# A nanobody against an ATP synthase epsilon chain

A proline stood in a loop beside a run of β-strands, offering a rigid, nonpolar ring to any approaching binder. It belonged to the target, the ATP synthase epsilon chain from Eggerthellaceae, and the binder was a nanobody. Every structure and binding effect described here was predicted by computation, and none was measured.

Target sequence: MPKYRCVVAVPDRELYAGEVDYASIPGASGDYGVMSGHAGFVSMNRTGILSLWLDPQGAEKRQFLISGGVAQVIDDCLSVLPRFGIALDAIDAKAVETEAGKLREKIEQHAEAGSEADEAALQLDRDALAWCEEQLKAVRA

Starting nanobody: DVQLVESGGGLVQPGGSLRLSCAASESIFSFNYMAWYRQGPGEQRELVAVIVNEKRTVYADSVKGRFTISRDNAKNMVYLLMSNLRPEDTAVYYCNRLDAEPWGQGTQVTVSS

A model of the two together, with the target as the first chain:
């Protein structure tokens, strides 16, 4: 099975760049696999596990929790561009709990401020809190 | 929620060009993903283009090389420059922060001779 180029990036940094044998991607319409020679596409991601196989049998993998964004194949290059993403083995549950606590306080303060609240900031805080909760779910499963 | 208002649509002949605009009611600087979708008659809404920050762009195969998405965070604007338009591009075009409510009214693009 030929290898192909794969990049995994969140908006502000790359999480992976290299060649892979296979990728399992959490798509909005269900999980799907990508091998070399896959037709070009763009697909929206759901929250789930992205798995990259570094050998043809999947004995060595890189795994990421991702949420949102898109995946694209063009010219035998897979780009997975989630809105949020982290290597599964990099999740620090204590740090994530602390961040979730801060976010809950910010959202509560926003509710107390009423109609003067910055709606865009509130939405971003809610999205970040949901991401924290997905990380904790993944670690504790 | 942040309101998004699409404009710039119209009637154009095949091979023509249009620039669509999307005005946001609030700052969109922190919305890393912005996208254009389109919906033809009796069809489901489909993703056309995505911009991540001001750097990465992603296009549906059917529009690659003909459409360019861009954004101007200082003006709270997202754009879709459409060139070499085809009758198959006829649709209502929507901007969105990537498949999230609320959706705007959209702007109609009609390509016909």
């Amino acid at each position: 099975m030929p290898k192909y180029r794969c990049v995994v990036a969140v908006p502000d940094r790359e999480l992976y760049a290299g060649e892979v044998d296979y990728a399992s991607i959490p798509g909005a319409s269900g999980d799907y696999g990508v091998m070399s020679g896959h037709a070009g596409f763009v697909s929206m991601n759901r929250t789930g596990i992205l798995s990259l196989w570094l050998d043809p049998q999947g004995a060595e993998k890189r795994q990421f929790l991702i949420s949102g964004g898109v995946a694209q194949v063009i010219d035998d290059c897979l780009s997975v561009l989630p809105r949020f993403g982290i290597a599964l083995d990099a999740i620090d549950a204590k740090a994530v709990e602390t961040e979730a606590g801060k976010l809950r306080e910010k959202i509560e303060q926003h509710a107390e401020a009423g109609s003067e609240a910055d709606e865009a900031a509130l939405q971003l805080d809610r999205d970040a809190l949901a991401w924290c909760e997905e990380q904790l779910k993944a670690v504790r499963a | 929620d942040v309101q998004l208002v699409e404009s710039g649509g119209g009637l154009v002949q095949p091979g023509g060009s249009l620039r669509l605009s999307c005005a946001a009611s609030e700052s969109i600087f922190s919305f890393n993903y912005m996208a254009w979708y389109r919906q033809g008659p009796g069809e489901q809404r489909e993703l056309v283009a995505v911009i991540v920050n001001e750097k990465r762009t992603v296009y549906a195969d059917s529009v690659k090389g003909r459409f360019t998405i861009s954004r101007d965070n200082a003006k709270n604007m997202v754009y879709l420059l459409m060139s070499n338009l085809r009758p198959e591009d006829t649709a209502v075009y929507y901007c969105n922060r990537l498949d999230a409510e609320p959706w705007g009214q959209g702007t109609q693009v009609t390509v016909s001779s």

Residues are numbered sequentially along each chain, not by an antibody scheme. The proline, Pro11, lay near the nanobody's CDR1 and CDR2 loops. The site also took in target strands bearing Val42, Met44, Val70, Gln72, Leu81 and Arg83, and a helical stretch from Ala120 to Asp127. All substitutions were made in the nanobody, each trial building on the best design so far.

## Trial 1: phenylalanine 31 to isoleucine

Changing phenylalanine 31 to isoleucine gave a design that scored below the starting one. In CDR1, Phe31 had lain against the target's Ala120 and Leu124, whereas isoleucine reached only Leu124. Other binder residues lost their hold on Ala120, Gln123 and Met44. The shorter, branched side chain probably covered the helix less well than a ring.

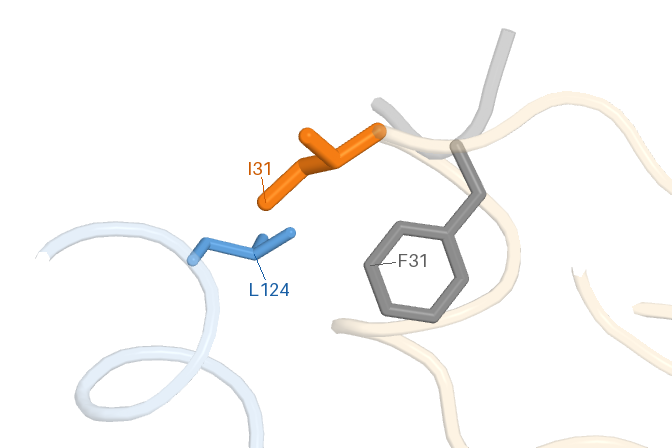
Phenylalanine 31 to isoleucine near Leu124, with the old binder laid onto the new pose, the old side chain gray, the new one orange and target residues blue. Here and below, any dashes link polar atoms that lie close in one sampled model; the description keeps to bonds found in a majority of the models.

## Trial 2: serine 30 to histidine

With serine 30 changed to histidine, the design scored level with the start, which was retained. This CDR1 serine only grazed the target's Leu124, and histidine rested against it. A polar ring may have gained little from meeting a leucine.

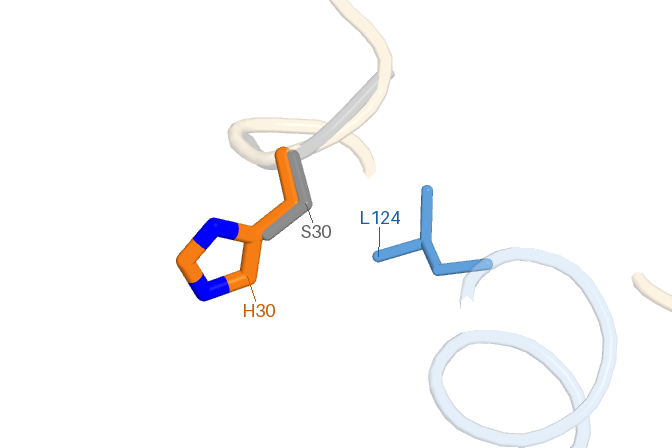
Serine 30 to histidine, beside the target's Leu124.

## Trial 3: arginine 97 to leucine

Substituting arginine 97 to leucine in CDR3 made no appreciable difference and was not kept. Arg97 had touched the target's Gln123 and formed a salt bridge with Asp127, but it also sat near the positive Arg83. Leucine made no lasting contact, and the binder's Tyr37 left Met44. Relief from repulsion may have offset these losses.

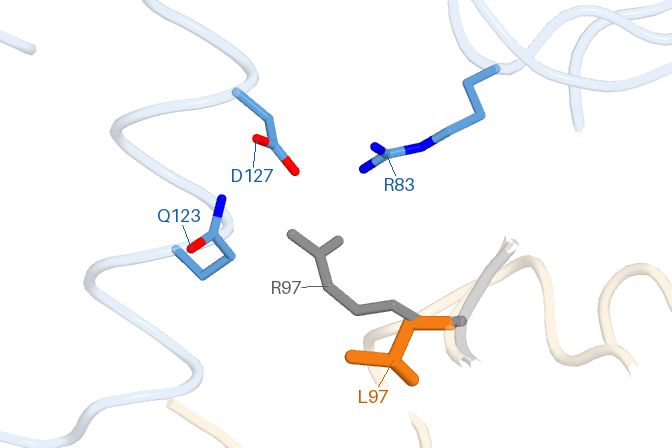
Arginine 97 to leucine, with the target's Arg83, Gln123 and Asp127.

## Trial 4: asparagine 32 to threonine

The substitution of asparagine 32 to threonine scored below the starting design. Asn32, in CDR1, had leaned on the target's Pro11. The variant could not be placed reliably, so its contacts offered no explanation, although branching next to the backbone may have suited this loop poorly.

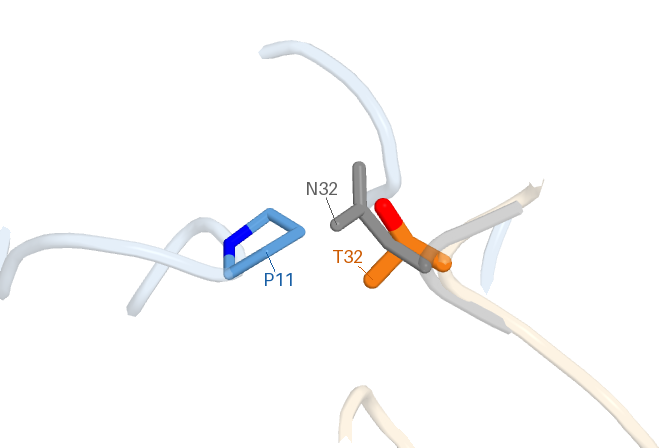
Asparagine 32 to threonine, near the target's Pro11.

## Trial 5: aspartate 99 to isoleucine

Aspartate 99 to isoleucine scored far below the start. This CDR3 aspartate had lain against the target's Met44, which might seem a natural partner for a hydrophobic residue. Yet the variant had no dependable binding position, leaving the cause uncertain.

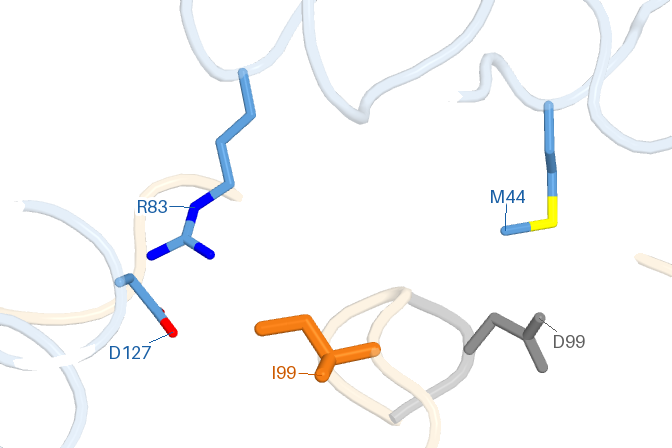
Aspartate 99 to isoleucine, laid onto the earlier design's pose, with the target's Met44, Arg83 and Asp127.

## Trial 6: valine 58 to phenylalanine and arginine 97 to valine

Together, valine 58 to phenylalanine and arginine 97 to valine put the design far below the start. Val58, in CDR2, had sat against the target's Val42, Val70 and Gln72, while Arg97 had bridged to Asp127. The new complex could not be modelled with confidence. Since leucine had been tolerated at 97, crowding by the ring at 58 was a plausible cause, but neither substitution was tested alone.

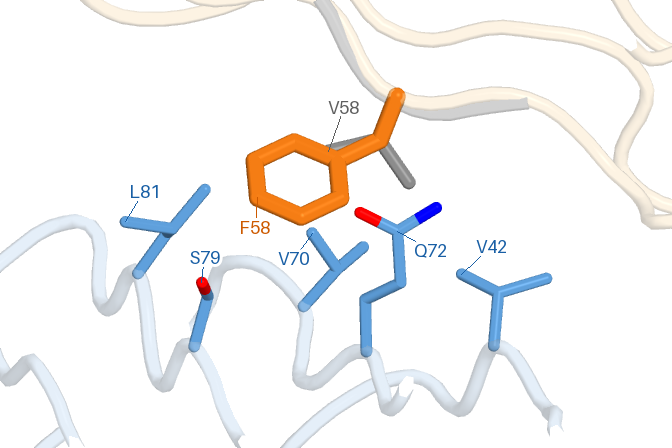
Valine 58 to phenylalanine, laid onto the earlier design's pose, with the target's Val42, Val70, Gln72, Ser79 and Leu81.

## Trial 7: glutamate 26 to arginine and valine 58 to alanine

The pairing of glutamate 26 to arginine with valine 58 to alanine scored above the start, and both were carried forward. In CDR1, Glu26 had hydrogen-bonded to the backbone of the target's Ala120 while lying near the negative Asp118. Arginine made no persistent contact. Ala58 touched only Gln72, but the binder's Leu47, Val50 and Arg56 now reached Val42, Val70 and Ala9, respectively, as Val2 and Phe31 left Ala120.

The nanobody seemed to have settled toward the strands. Extra room at 58, the removal of a charge repulsion at 26, or both could have helped.

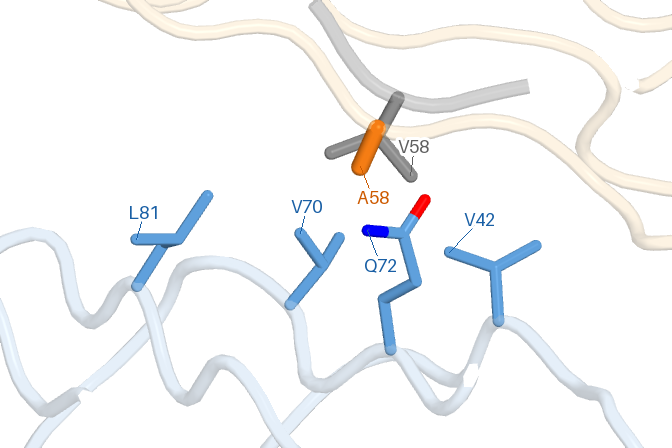
Valine 58 to alanine, with the target's Val42, Val70, Gln72 and Leu81.

## Trial 8: serine 30 to leucine

Serine 30 to leucine scored above the best design so far and was adopted. Serine now had no regular partner on the target, and leucine extended to Leu124. Histidine had reached the same residue without benefit in the earlier design, which suggested that a nonpolar side chain made better use of this helix surface.

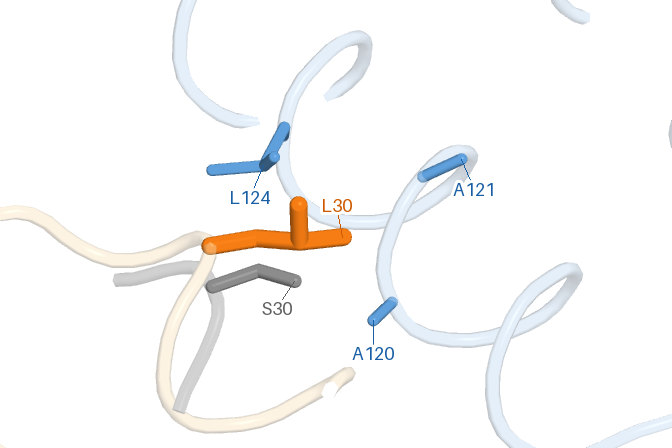
Serine 30 to leucine, with the target's Ala120, Ala121 and Leu124.

## Trial 9: asparagine 53 to histidine

After asparagine 53 was changed to histidine, the design fell far below the best so far. Asn53, in CDR2, had made a hydrogen bond to the backbone of the target's Pro11. The variant's placement was unreliable, so it remained conjecture that the ring was too bulky for this spot.

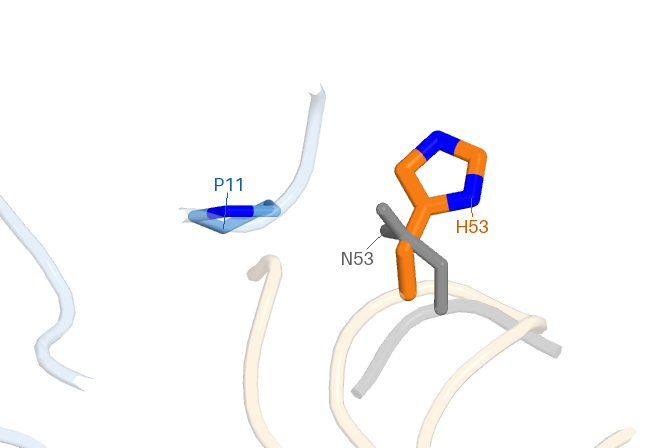
Asparagine 53 to histidine, near the target's Pro11.

## Trial 10: phenylalanine 31 to glutamate

Phenylalanine 31 to glutamate scored below the best design so far. By now the ring lay against the target's Arg83, Gln123 and Leu124. Glutamate only brushed Arg83 and Leu124, forming no salt bridge despite its complementary charge. As with isoleucine, the loss of a broad aromatic face was the likely cost.

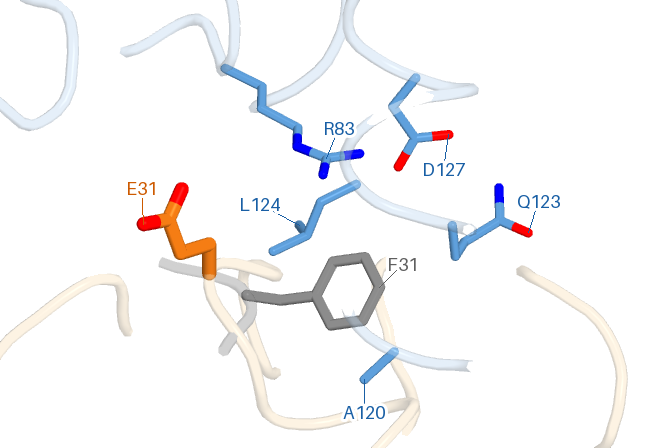
Phenylalanine 31 to glutamate, with the target's Arg83, Ala120, Gln123, Leu124 and Asp127.

## Trial 11: phenylalanine 31 to methionine and tyrosine 33 to glutamine

Combining phenylalanine 31 to methionine with tyrosine 33 to glutamine left the design far below the best so far. Met31 kept the target's Leu124 and bonded through its backbone to Arg83, but lost Gln123. Tyr33, also in CDR1, had touched Gly69 and Arg83 and hydrogen-bonded to the backbone from Leu81 to Arg83. Glutamine still touched Arg83 but bonded to the Gly69 backbone instead.

The binder's Asn32 also lost Pro11, and Leu98 lost Val70. Removing both rings probably loosened the fit, though the share of each was unknown.

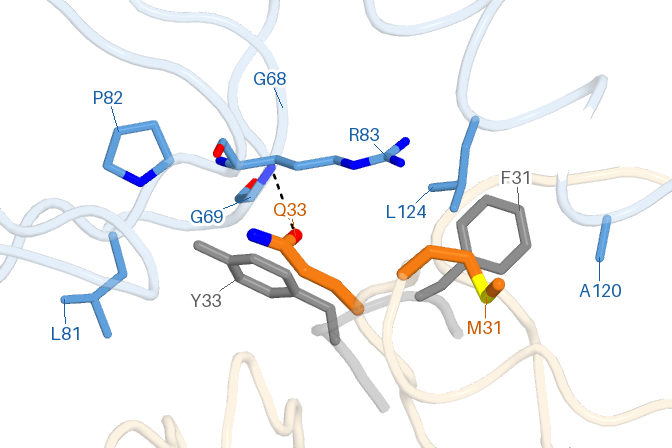
Tyrosine 33 to glutamine and phenylalanine 31 to methionine, with the target's Gly68, Gly69, Leu81, Pro82, Arg83, Ala120 and Leu124.

## Trial 12: alanine 58 to valine

Reverting alanine 58 to valine scored far below the best design so far. Valine regained the target's Val42 and Val70, and the binder's Phe31 returned to Ala120, but Val50 lost Val70 and Arg56 lost Ala9. This trial isolated position 58 and supported alanine's part in the earlier gain. Valine apparently propped the nanobody away from the strands, even while touching more of them itself.

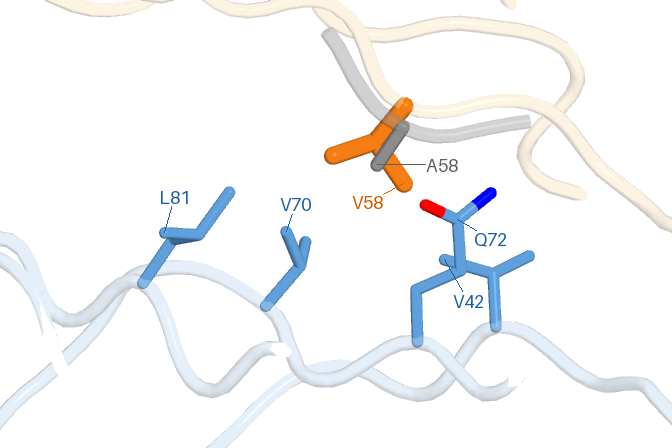
Alanine 58 to valine, with the target's Val42, Val70, Gln72 and Leu81.

## Trial 13: asparagine 32 to aspartate

Asparagine 32 to aspartate lifted the design above the best so far and was kept. Both side chains rested on the target's Pro11, and the binder's Tyr33 lost its hydrogen bond to the Arg83 backbone, so the contacts did not account for the gain. Unlike threonine, aspartate preserved the shape of asparagine, and its charge may have been useful.

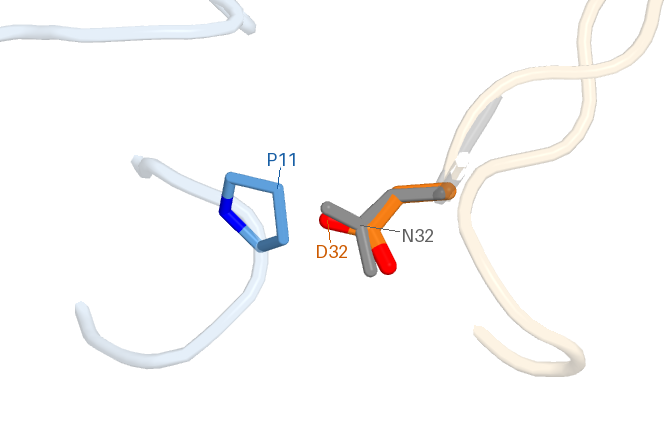
Asparagine 32 to aspartate, beside the target's Pro11.

## Trial 14: asparagine 53 to serine

The design carrying asparagine 53 to serine scored below the best so far. Asn53 by now only skimmed the target's Pro11, whereas serine touched it and hydrogen-bonded to its backbone. These added contacts did not explain the decline. With both a larger and a smaller residue faring worse, asparagine may have helped to shape CDR2.

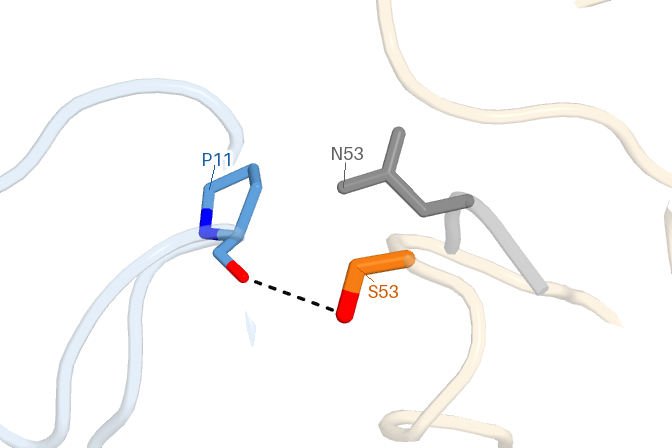
Asparagine 53 to serine, beside the target's Pro11.

## Trial 15: arginine 56 to histidine

Arginine 56 to histidine scored far below the best design so far. From CDR2, the arginine had stretched across the target's Ala9 and Leu81 and formed a salt bridge with Glu14. Histidine kept only Leu81. The binder's Tyr33 gained contacts at Pro82 and Arg83, but Phe31 lost Gln123 and Leu124. Shorter and mostly uncharged, histidine probably could replace neither the arginine's reach nor its charge.

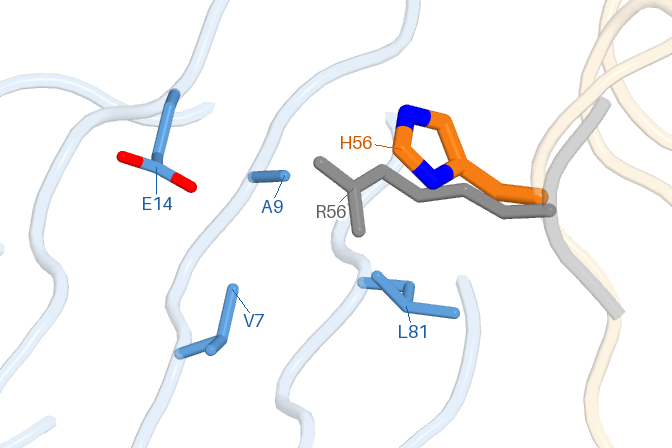
Arginine 56 to histidine, with the target's Val7, Ala9, Glu14 and Leu81.

## Trial 16: aspartate 99 to leucine

Changing aspartate 99 to leucine sent the design far below the best so far. Aspartate had still been resting on the target's Met44, and the variant, like the isoleucine one, found no trustworthy position. The two results suggested that CDR3 needed the small size or polarity of aspartate here.

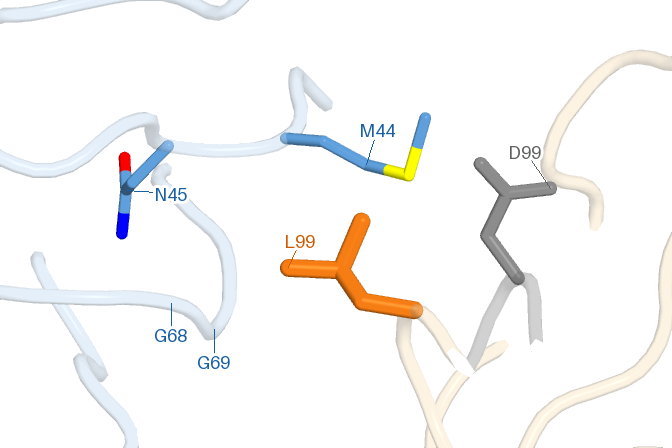
Aspartate 99 to leucine, with the target's Met44, Asn45, Gly68 and Gly69.

## Trial 17: tyrosine 59 to alanine

Tyrosine 59 to alanine scored below the best design so far. This CDR2 position hydrogen-bonded to the target's Gln72 through its backbone, and alanine kept that bond. The unchanged contact left the loss unexplained, though the ring may have supported the nanobody's own structure.

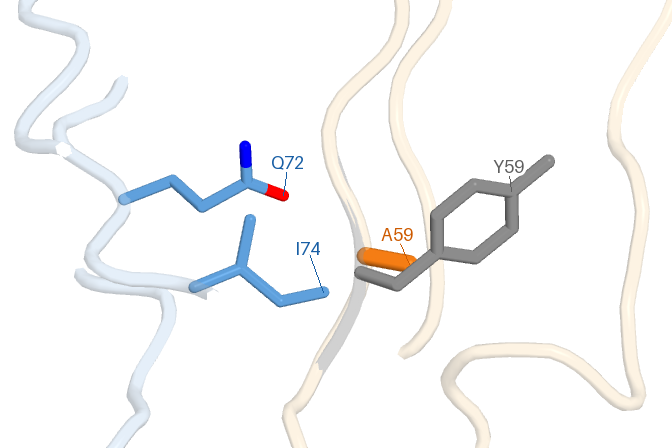
Tyrosine 59 to alanine, with the target's Gln72 and Ile74.

## Trial 18: tyrosine 33 to phenylalanine

With tyrosine 33 changed to phenylalanine, the design scored far above the best so far, and the substitution was kept. Tyrosine had touched the target's Gly69 and Arg83 and hydrogen-bonded to the backbone of Leu81 and Pro82. Phenylalanine gave up those bonds and nestled among Pro11, Gly69, Leu81, Pro82 and Arg83. Without the hydroxyl, the ring could presumably sit more snugly in this largely nonpolar hollow.

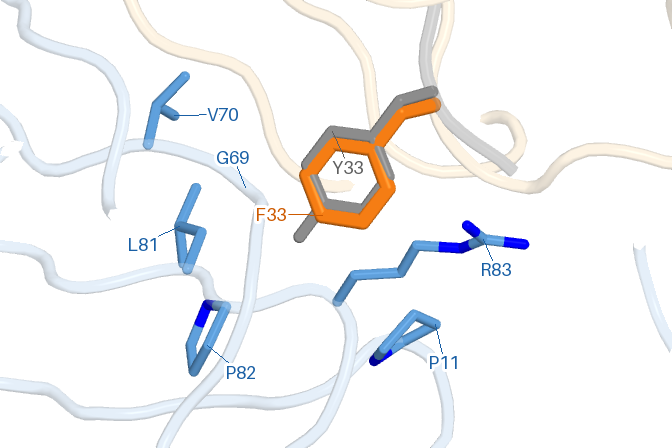
Tyrosine 33 to phenylalanine, with the target's Pro11, Gly69, Val70, Leu81, Pro82 and Arg83.

## The final design

The best design overall carried Arg26, Leu30, Asp32, Phe33 and Ala58. It scored far above the start, and its interface was predicted with confidence.

Final nanobody: DVQLVESGGGLVQPGGSLRLSCAASRSIFLFDFMAWYRQGPGEQRELVAVIVNEKRTAYADSVKGRFTISRDNAKNMVYLLMSNLRPEDTAVYYCNRLDAEPWGQGTQVTVSS

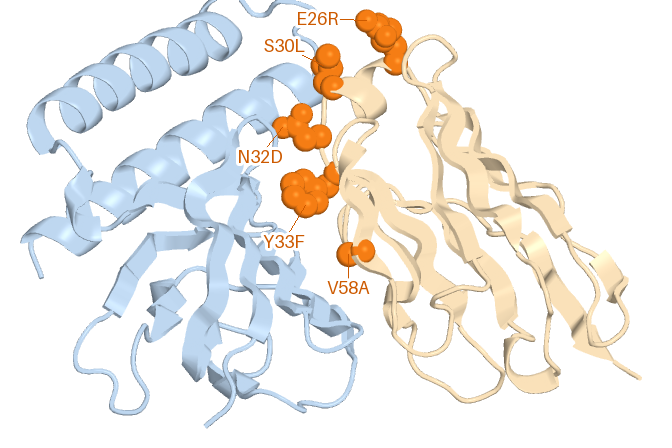
The whole final complex, with the target pale blue, the binder pale orange and side chains that differ from the start as orange spheres.

## What the target wanted from a binder

The predictions favored a nonpolar, aromatic CDR1: phenylalanine at 33 between the target's Pro11 and its Leu81–Arg83 segment, phenylalanine at 31 against Arg83 and the helix, and leucine at 30 against Leu124. Aspartate was preferred at 32, beside Pro11.

Along the strands, they favored a small alanine at 58, which seemed to let the binder's Leu47 and Val50 reach Val42 and Val70, and a long arginine at 56 across Ala9 and Leu81. Asn53, Tyr59 and Asp99 each outscored the replacements tried. The salt bridge from position 97 appeared dispensable, and arginine at 26 was never tested alone.

The changes to avoid, on these predictions, were added bulk at 58, loss of the CDR1 rings, threonine at 32, histidine at 53 or 56, and leucine or isoleucine at 99. An extra contact or hydrogen bond did not by itself improve predicted binding, which seemed to depend more on how well the surrounding surfaces could settle together.